Researcher: The target is a bacterial toxin of the BrnT family. Its site combines a face of beta strands, neighbouring loops and the C-terminal helix.

The target sequence is: MEFEWNPDKAILNLEKHGVSFQEAATVFNDPLSVTFPDPDHSIGESRYVIIGLSSFGQILVIAHTDREGKIRIISARKATRKERKFYEEGS

The starting antibody Fv is: VH: EVQLVESGGGLVKPGGSLRLSCAASGFTVSSHSMHWVRQTPEKRLEWVATINIRRGKTYFPDSVKGRFTISRDNAKNSLYLQMNSLRAEDTAVYYCARDSSDYGDKRQAAIDVWGQGTTVTVSS VL: DIVMTQTPLSLSVTPGQPASISCKSSQRVEFSAGINILNWYLQKPGQSPQLLIYYVSNRDSGVPDRFSGSGSGTDFTLKISRVEAEDVGVYYCMQQLEIPYTFGGGTKVEIK

Folding the sequences together gives this model.
Amino acid sequence: MEFEWNPDKAILNLEKHGVSFQEAATVFNDPLSVTFPDPDHSIGESRYVIIGLSSFGQILVIAHTDREGKIRIISARKATRKERKFYEEGS
Amino acid sequence: EVQLVESGGGLVKPGGSLRLSCAASGFTVSSHSMHWVRQTPEKRLEWVATINIRRGKTYFPDSVKGRFTISRDNAKNSLYLQMNSLRAEDTAVYYCARDSSDYGDKRQAAIDVWGQGTTVTVSS
Amino acid sequence: DIVMTQTPLSLSVTPGQPASISCKSSQRVEFSAGINILNWYLQKPGQSPQLLIYYVSNRDSGVPDRFSGSGSGTDFTLKISRVEAEDVGVYYCMQQLEIPYTFGGGTKVEIK
């Protein structure tokens, strides 16, 4: 599994949300993660949202797209209480 | 071919107990969240139980909490609903249901497979 | 609990004509901005329910493109662009955002 991202967005995401894209990438190894299509943001390419558990034990919500077999991480944040309940109750 | 087949329904008196079984084929029952959903005589659908992929984590609505339990037997690839202290309002067709919360990146929170149903009638 | 209200209760449609079914939730069923955990099921006569549309607008595999879903917030719509005889049955919306998971009361679609 290969990842890519804009380095400037990764810096801004870490400043804004306290989540590195390196940690966000570990969510894709969570076998219980849930992926949603995101048609409202799918302009020119398919965009998705994934919720899952990071290697640091955080439940994260990550926006991403598929680019030529690579996962492009767009944003990442900690799940809200409501989102965490959804993940825990459904998985 | 993915298939769910329920069994164990029948006529039972109020206060009685019944155990429903659901045999799964074409997929591994432990790799999905599994549900029981019932359909009343008035054709309303009501969710009654979930067992998630995380071991032993189960969920119920208040209407059946404390009376129903859900379990699975991975060796038999089967799901069960134990119903105790049955009441007339528990009369329904009971469906075994698979959640699309599959292992991997295609997981979706939606029921994607239903069994044929088994009828439970609670009557004096 | 999130109450799901469907209208109309029944619908009689001339073959080839469109049909529209409304589902309104008592609370938002939004997981994240733009993502609503709102699914549609069809129960044909004598059959168990089957998944038709998930997350408002995504058709399940094998579902014809004459079925479409739309909506956001608390107001959702299922449309059938040209009703066929095989579309007869009861349609249910369901939220699976939070426990207890809840269904709408159903909309019966018939051919006249």

Modeller: All structures and outcomes here are computed predictions, with no experimental check. H: and L: mark the antibody's heavy and light chains, each numbered sequentially, and target residues have no prefix. The light chain covers a hydrophobic patch around F36, I51 and F86, while the heavy chain meets P31 to T35 and the tail ending at S91.

Researcher: What does H:R107E/L:I35L do? H:R107 lies against L32 and V34 and hydrogen-bonds to the backbone of L32 and T35. L:I35 touches F36 and V49.

Modeller: Predicted binding is sharply reduced, and no reliable pose emerges. Glutamate may lack arginine's reach and hydrogen-bond donors, or leucine may fit poorly; the effects cannot be separated.

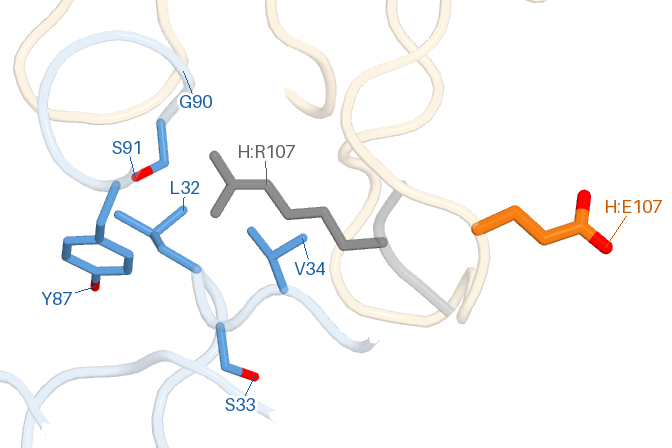
H:R107E laid onto the earlier pose near L32, V34 and Y87, with the old side chain gray, the new one orange and target residues blue. Only one of the repeated predictions is pictured each time, with dashes for its possible hydrogen bonds; only those that persist from model to model count as bonds in the text.

Researcher: In CDR-L2, L:N58 only grazes P37. How does L:N58Y fare?

Modeller: It leaves predicted binding essentially unchanged and is not kept. Tyrosine rests on P37 and H:Y103 gains L32, but L:I37 loses F86, so the changes may cancel.

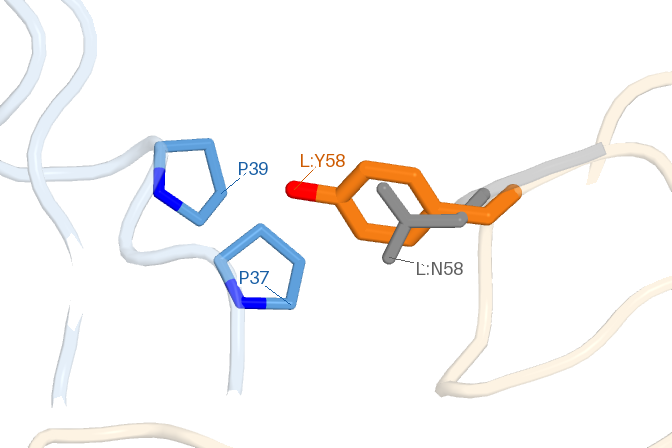
L:N58Y beside P37 and P39.

Researcher: And H:A109M/L:F31Y? H:A109 touches F86, and L:F31 sits among F36, I51, E83 and F86.

Modeller: The pair is expected to hurt, and the antibody's placement becomes uncertain. Both edits add bulk near F86, so crowding is plausible.

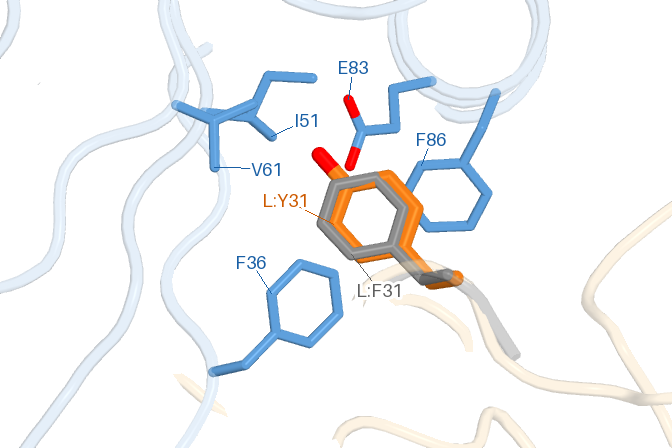
L:F31Y with F36, I51, E83 and F86.

Researcher: H:D105 in CDR-H3 hydrogen-bonds to T35 through its own backbone. What about H:D105S?

Modeller: Predicted binding stays about level, and aspartate remains. Serine makes no lasting contact, suggesting that the bond contributes little.

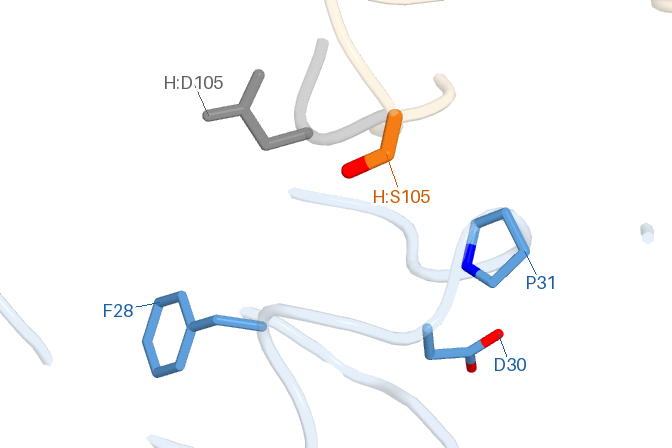
H:D105S near F28, D30 and P31, with the old binder laid onto the new pose.

Researcher: Take H:N52S/L:Y55W. H:N52 bonds to the E88 backbone and touches S91, while L:Y55 lies against F36 and P37.

Modeller: There is a large reduction in predicted binding, with no dependable pose. Serine may be too short to reach the helix end, or tryptophan too large beside the strand.

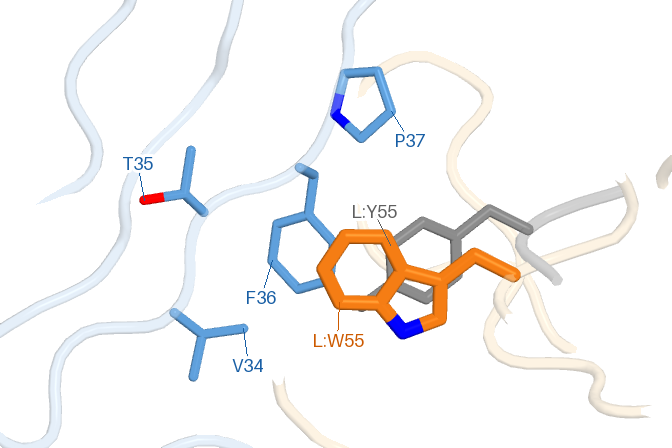
L:Y55W alongside V34, T35, F36 and P37.

Researcher: L:L97 in CDR-L3 leans on K82. What happens with L:L97D?

Modeller: This edit alone is expected to hurt badly, and the complex is no longer placed with confidence. Aspartate might seem a natural partner for lysine, but leucine probably covers the hydrocarbon part of K82, where burying a charge is costly.

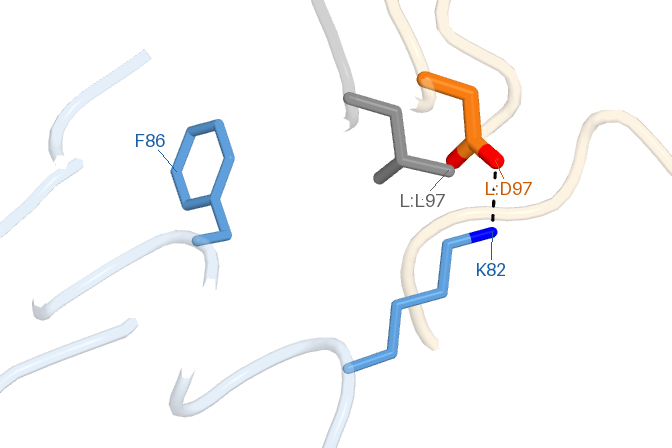
L:L97D next to K82 and F86.

Researcher: How about H:D102I/H:G104I/L:F31H? Neither heavy-chain residue has a stable contact, while L:F31 occupies the F36, I51 and F86 patch.

Modeller: Predicted binding is greatly reduced, so the starting design stands. Without a trustworthy pose, the cause is open: histidine may be too polar for the patch, or the isoleucines may distort CDR-H3.

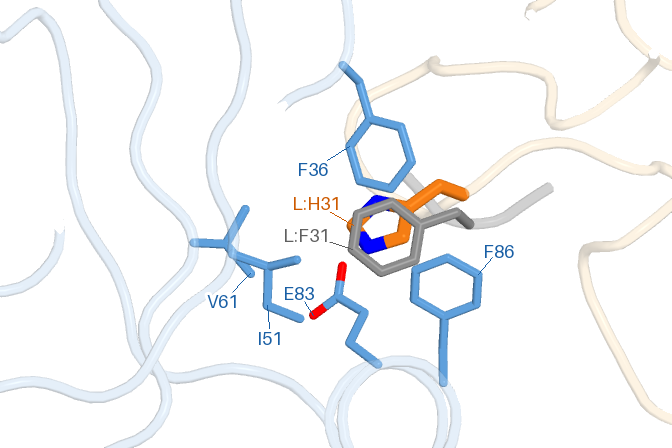
L:F31H with F36, I51, V61 and F86.

Researcher: H:Y103R/L:F31L replaces that same phenylalanine, along with a tyrosine that touches P31. What is the outcome?

Modeller: Predicted binding is greatly improved, and this candidate becomes the best design so far. Leucine keeps F36, I51, E83 and F86, while arginine has no consistent contact. A smaller, flexible hydrophobic side chain may fit the patch more easily than a ring, though neither edit is isolated.

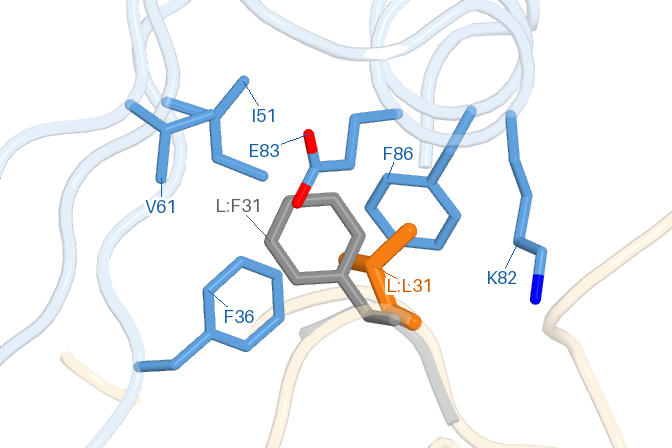
L:F31L among F36, I51, E83 and F86.

Researcher: In that design, H:N52 just brushes E88, E89 and G90, and L:S32 hydrogen-bonds to E83. What does H:N52D/L:S32T do?

Modeller: It reduces predicted binding. Threonine keeps E83 and adds a bond to R77, but L:I37 loses F86 and L:I99 loses E89. Aspartate only skims E89, G90 and S91, and its charge may be unwelcome beside this acidic tail.

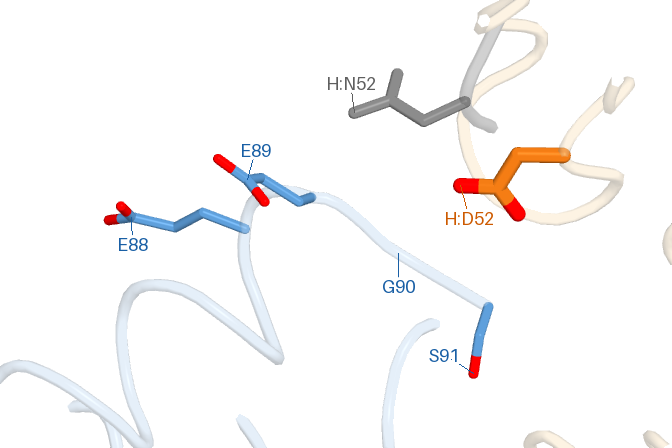
H:N52D near E88, E89, G90 and S91.

Researcher: And H:N52Q/L:Y101I? Like H:N52, L:Y101 has only a glancing contact with E89.

Modeller: This candidate is also expected to hurt. Glutamine bonds to the E88 and E89 backbone and lies along E89 to S91, while isoleucine has no firm contact. The added contacts do not explain the result; losing the tyrosine may matter.

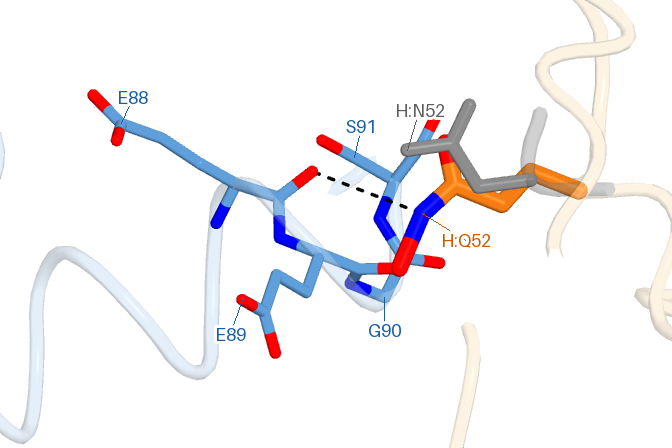
H:N52Q beside the stretch from E88 to S91.

Researcher: H:R54 in CDR-H2 rests against L32 and Y87. Does H:R54N matter?

Modeller: Predicted binding hardly moves, so arginine stays. Asparagine keeps L32 and gives up Y87, while a backbone-to-backbone bond with S91 perhaps compensates.

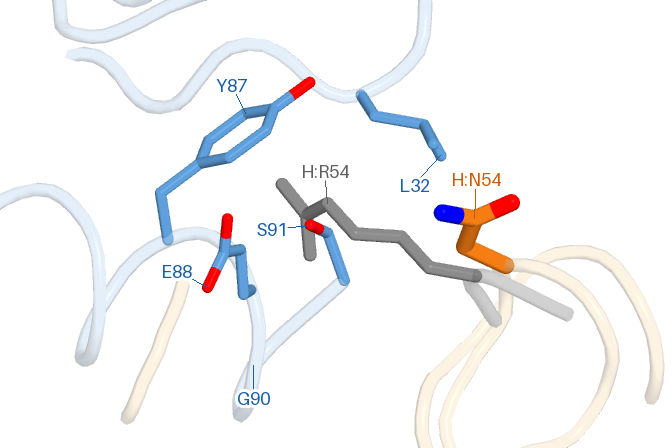
H:R54N with L32, Y87 and S91.

Researcher: What of H:R103H/L:S32N? H:R103 has no settled partner, and L:S32 bonds to E83.

Modeller: Predicted binding is reduced. Histidine touches P31 and asparagine touches T80, but the E83 bond disappears and L:L31 loses I51. A less snug CDR-L1 could be responsible, as could removing arginine's charge.

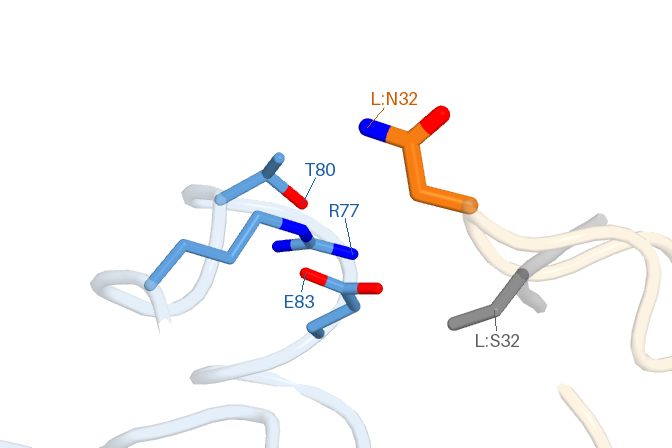
L:S32N near R77, T80 and E83.

Researcher: Consider H:K106G/H:Q108S/L:L31F. H:K106 grazes T35, H:Q108 grazes V34 and T35, and L:L31 contacts F36, I51, E83 and F86.

Modeller: Together they are expected to hurt a great deal. Glycine has no stable contact, serine still skims the strand, and phenylalanine meets the same residues as leucine. The contacts explain little, though the result fits a preference for leucine in the patch.

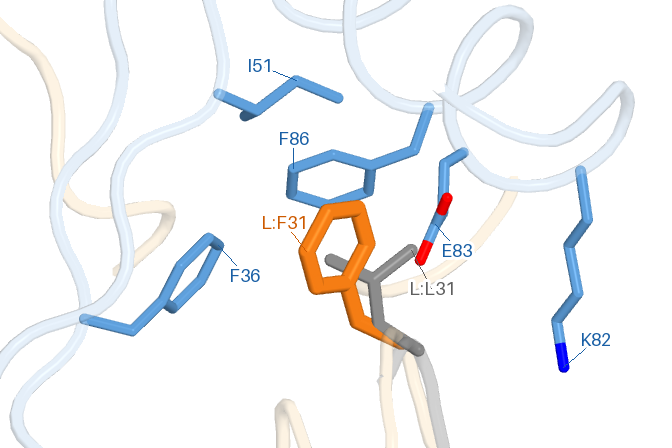
L:L31F with F36, I51, K82, E83 and F86.

Researcher: L:Y55 lies on F36 and P37. How does L:Y55R compare?

Modeller: Predicted binding is about the same, and tyrosine is retained. Arginine touches only F36, and L:I35 loses V49. Arginine's long chain may partly substitute for the ring.

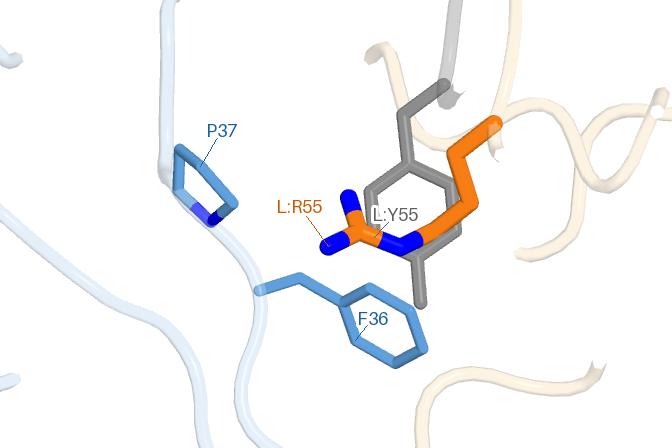
L:Y55R beside F36 and P37.

Researcher: H:D99 in CDR-H3 makes no regular contact with the target. What comes of H:D99N?

Modeller: It improves predicted binding, giving a new best design so far. Asparagine lightly meets G90, while H:K106 gains P37 and H:Q108 bonds to the T35 backbone. Removing a negative charge near the acidic tail may let the loop settle closer.

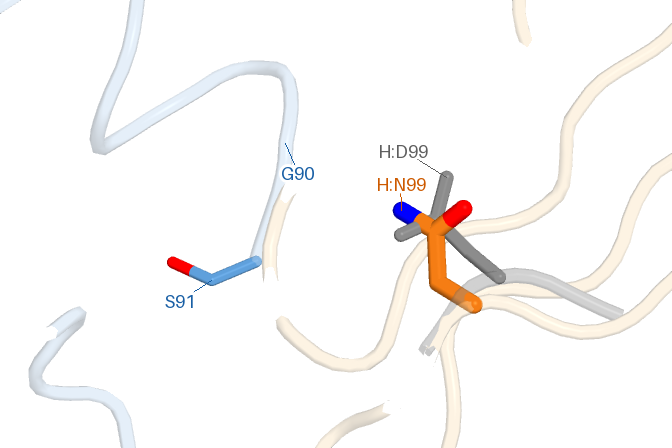
H:D99N near G90 and S91.

Researcher: Now H:K106 touches T35, P37 and Y48, H:Q108 touches V34 and bonds to the T35 backbone, and H:A110 has no persistent contact. What about H:K106G/H:Q108T/H:A110V?

Modeller: The combination is expected to help, and all three edits are carried forward. Threonine preserves glutamine's contacts, glycine only brushes the strands, and valine finds no lasting partner. H:S33 switches its backbone partner from G90 to S91. H:R54 gains E88 and a bond to the L32 backbone but loses its backbone bond with S91, and H:N52 loses S91 too. The beta-branched residues may brace CDR-H3 while glycine eases a turn, but no single edit can take the credit.

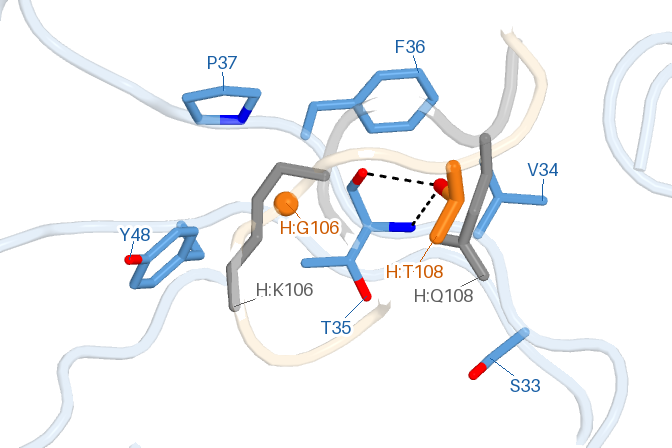
H:K106G/H:Q108T with V34, T35, P37 and Y48.

Researcher: In this design H:R103 bonds to the P31 and S33 backbone and lies against both residues and T35, while L:S57 grazes P39. What does H:R103G/L:S57M do?

Modeller: Predicted binding is reduced, so neither edit stays. Methionine rests on P39 and H:D102 bonds to T35, but glycine loses arginine's contacts, H:T108 loses its T35 bond, and L:L97 loses K82. Arginine probably helps anchor the loop here.

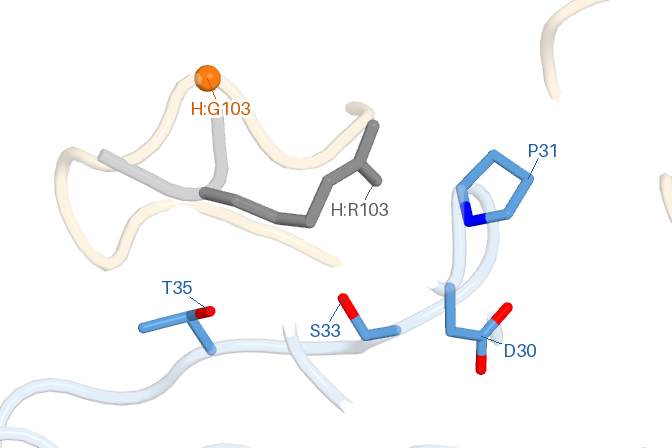
H:R103G near D30, P31, S33 and T35.

Researcher: Which design is best overall?

Modeller: The one carrying H:D99N/H:Y103R/H:K106G/H:Q108T/H:A110V/L:F31L. Its predicted binding is greatly improved over the start, and its interface is modelled with confidence.

Its sequence is: VH: EVQLVESGGGLVKPGGSLRLSCAASGFTVSSHSMHWVRQTPEKRLEWVATINIRRGKTYFPDSVKGRFTISRDNAKNSLYLQMNSLRAEDTAVYYCARNSSDRGDGRTAVIDVWGQGTTVTVSS VL: DIVMTQTPLSLSVTPGQPASISCKSSQRVELSAGINILNWYLQKPGQSPQLLIYYVSNRDSGVPDRFSGSGSGTDFTLKISRVEAEDVGVYYCMQQLEIPYTFGGGTKVEIK

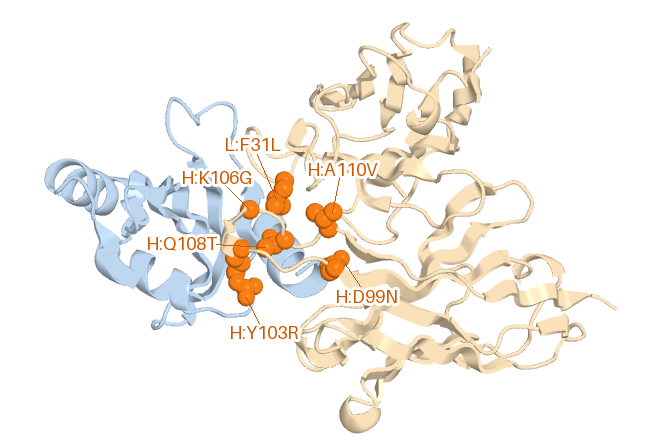
The whole final complex, with the target pale blue, the binder pale orange and side chains that differ from the start as orange spheres.

Researcher: What does this target want from a binder?

Modeller: The predictions favor hydrophobic cover around F36 and F86, supplied by L:L31, L:I35, L:I37 and H:A109. Leucine appears preferable to a ring at L:31, although that position never changes alone. Nearby, they favor L:L97 against K82 and L:S32 bonding to E83.

Along P31 to T35 and at the tail, they favor side chains that hydrogen-bond to exposed backbone: H:R103 and H:T108 on the former, neutral H:S33, H:N52 and H:N99 on the latter, and H:R54 bridging both. There is some latitude, since H:54 tolerates asparagine and L:55 tolerates arginine.

The clearest thing to avoid is aspartate at L:97 or H:99. Combined edits also caution, less firmly, against negative charge at H:52 or H:107, extra bulk beside F86, and glycine at H:103.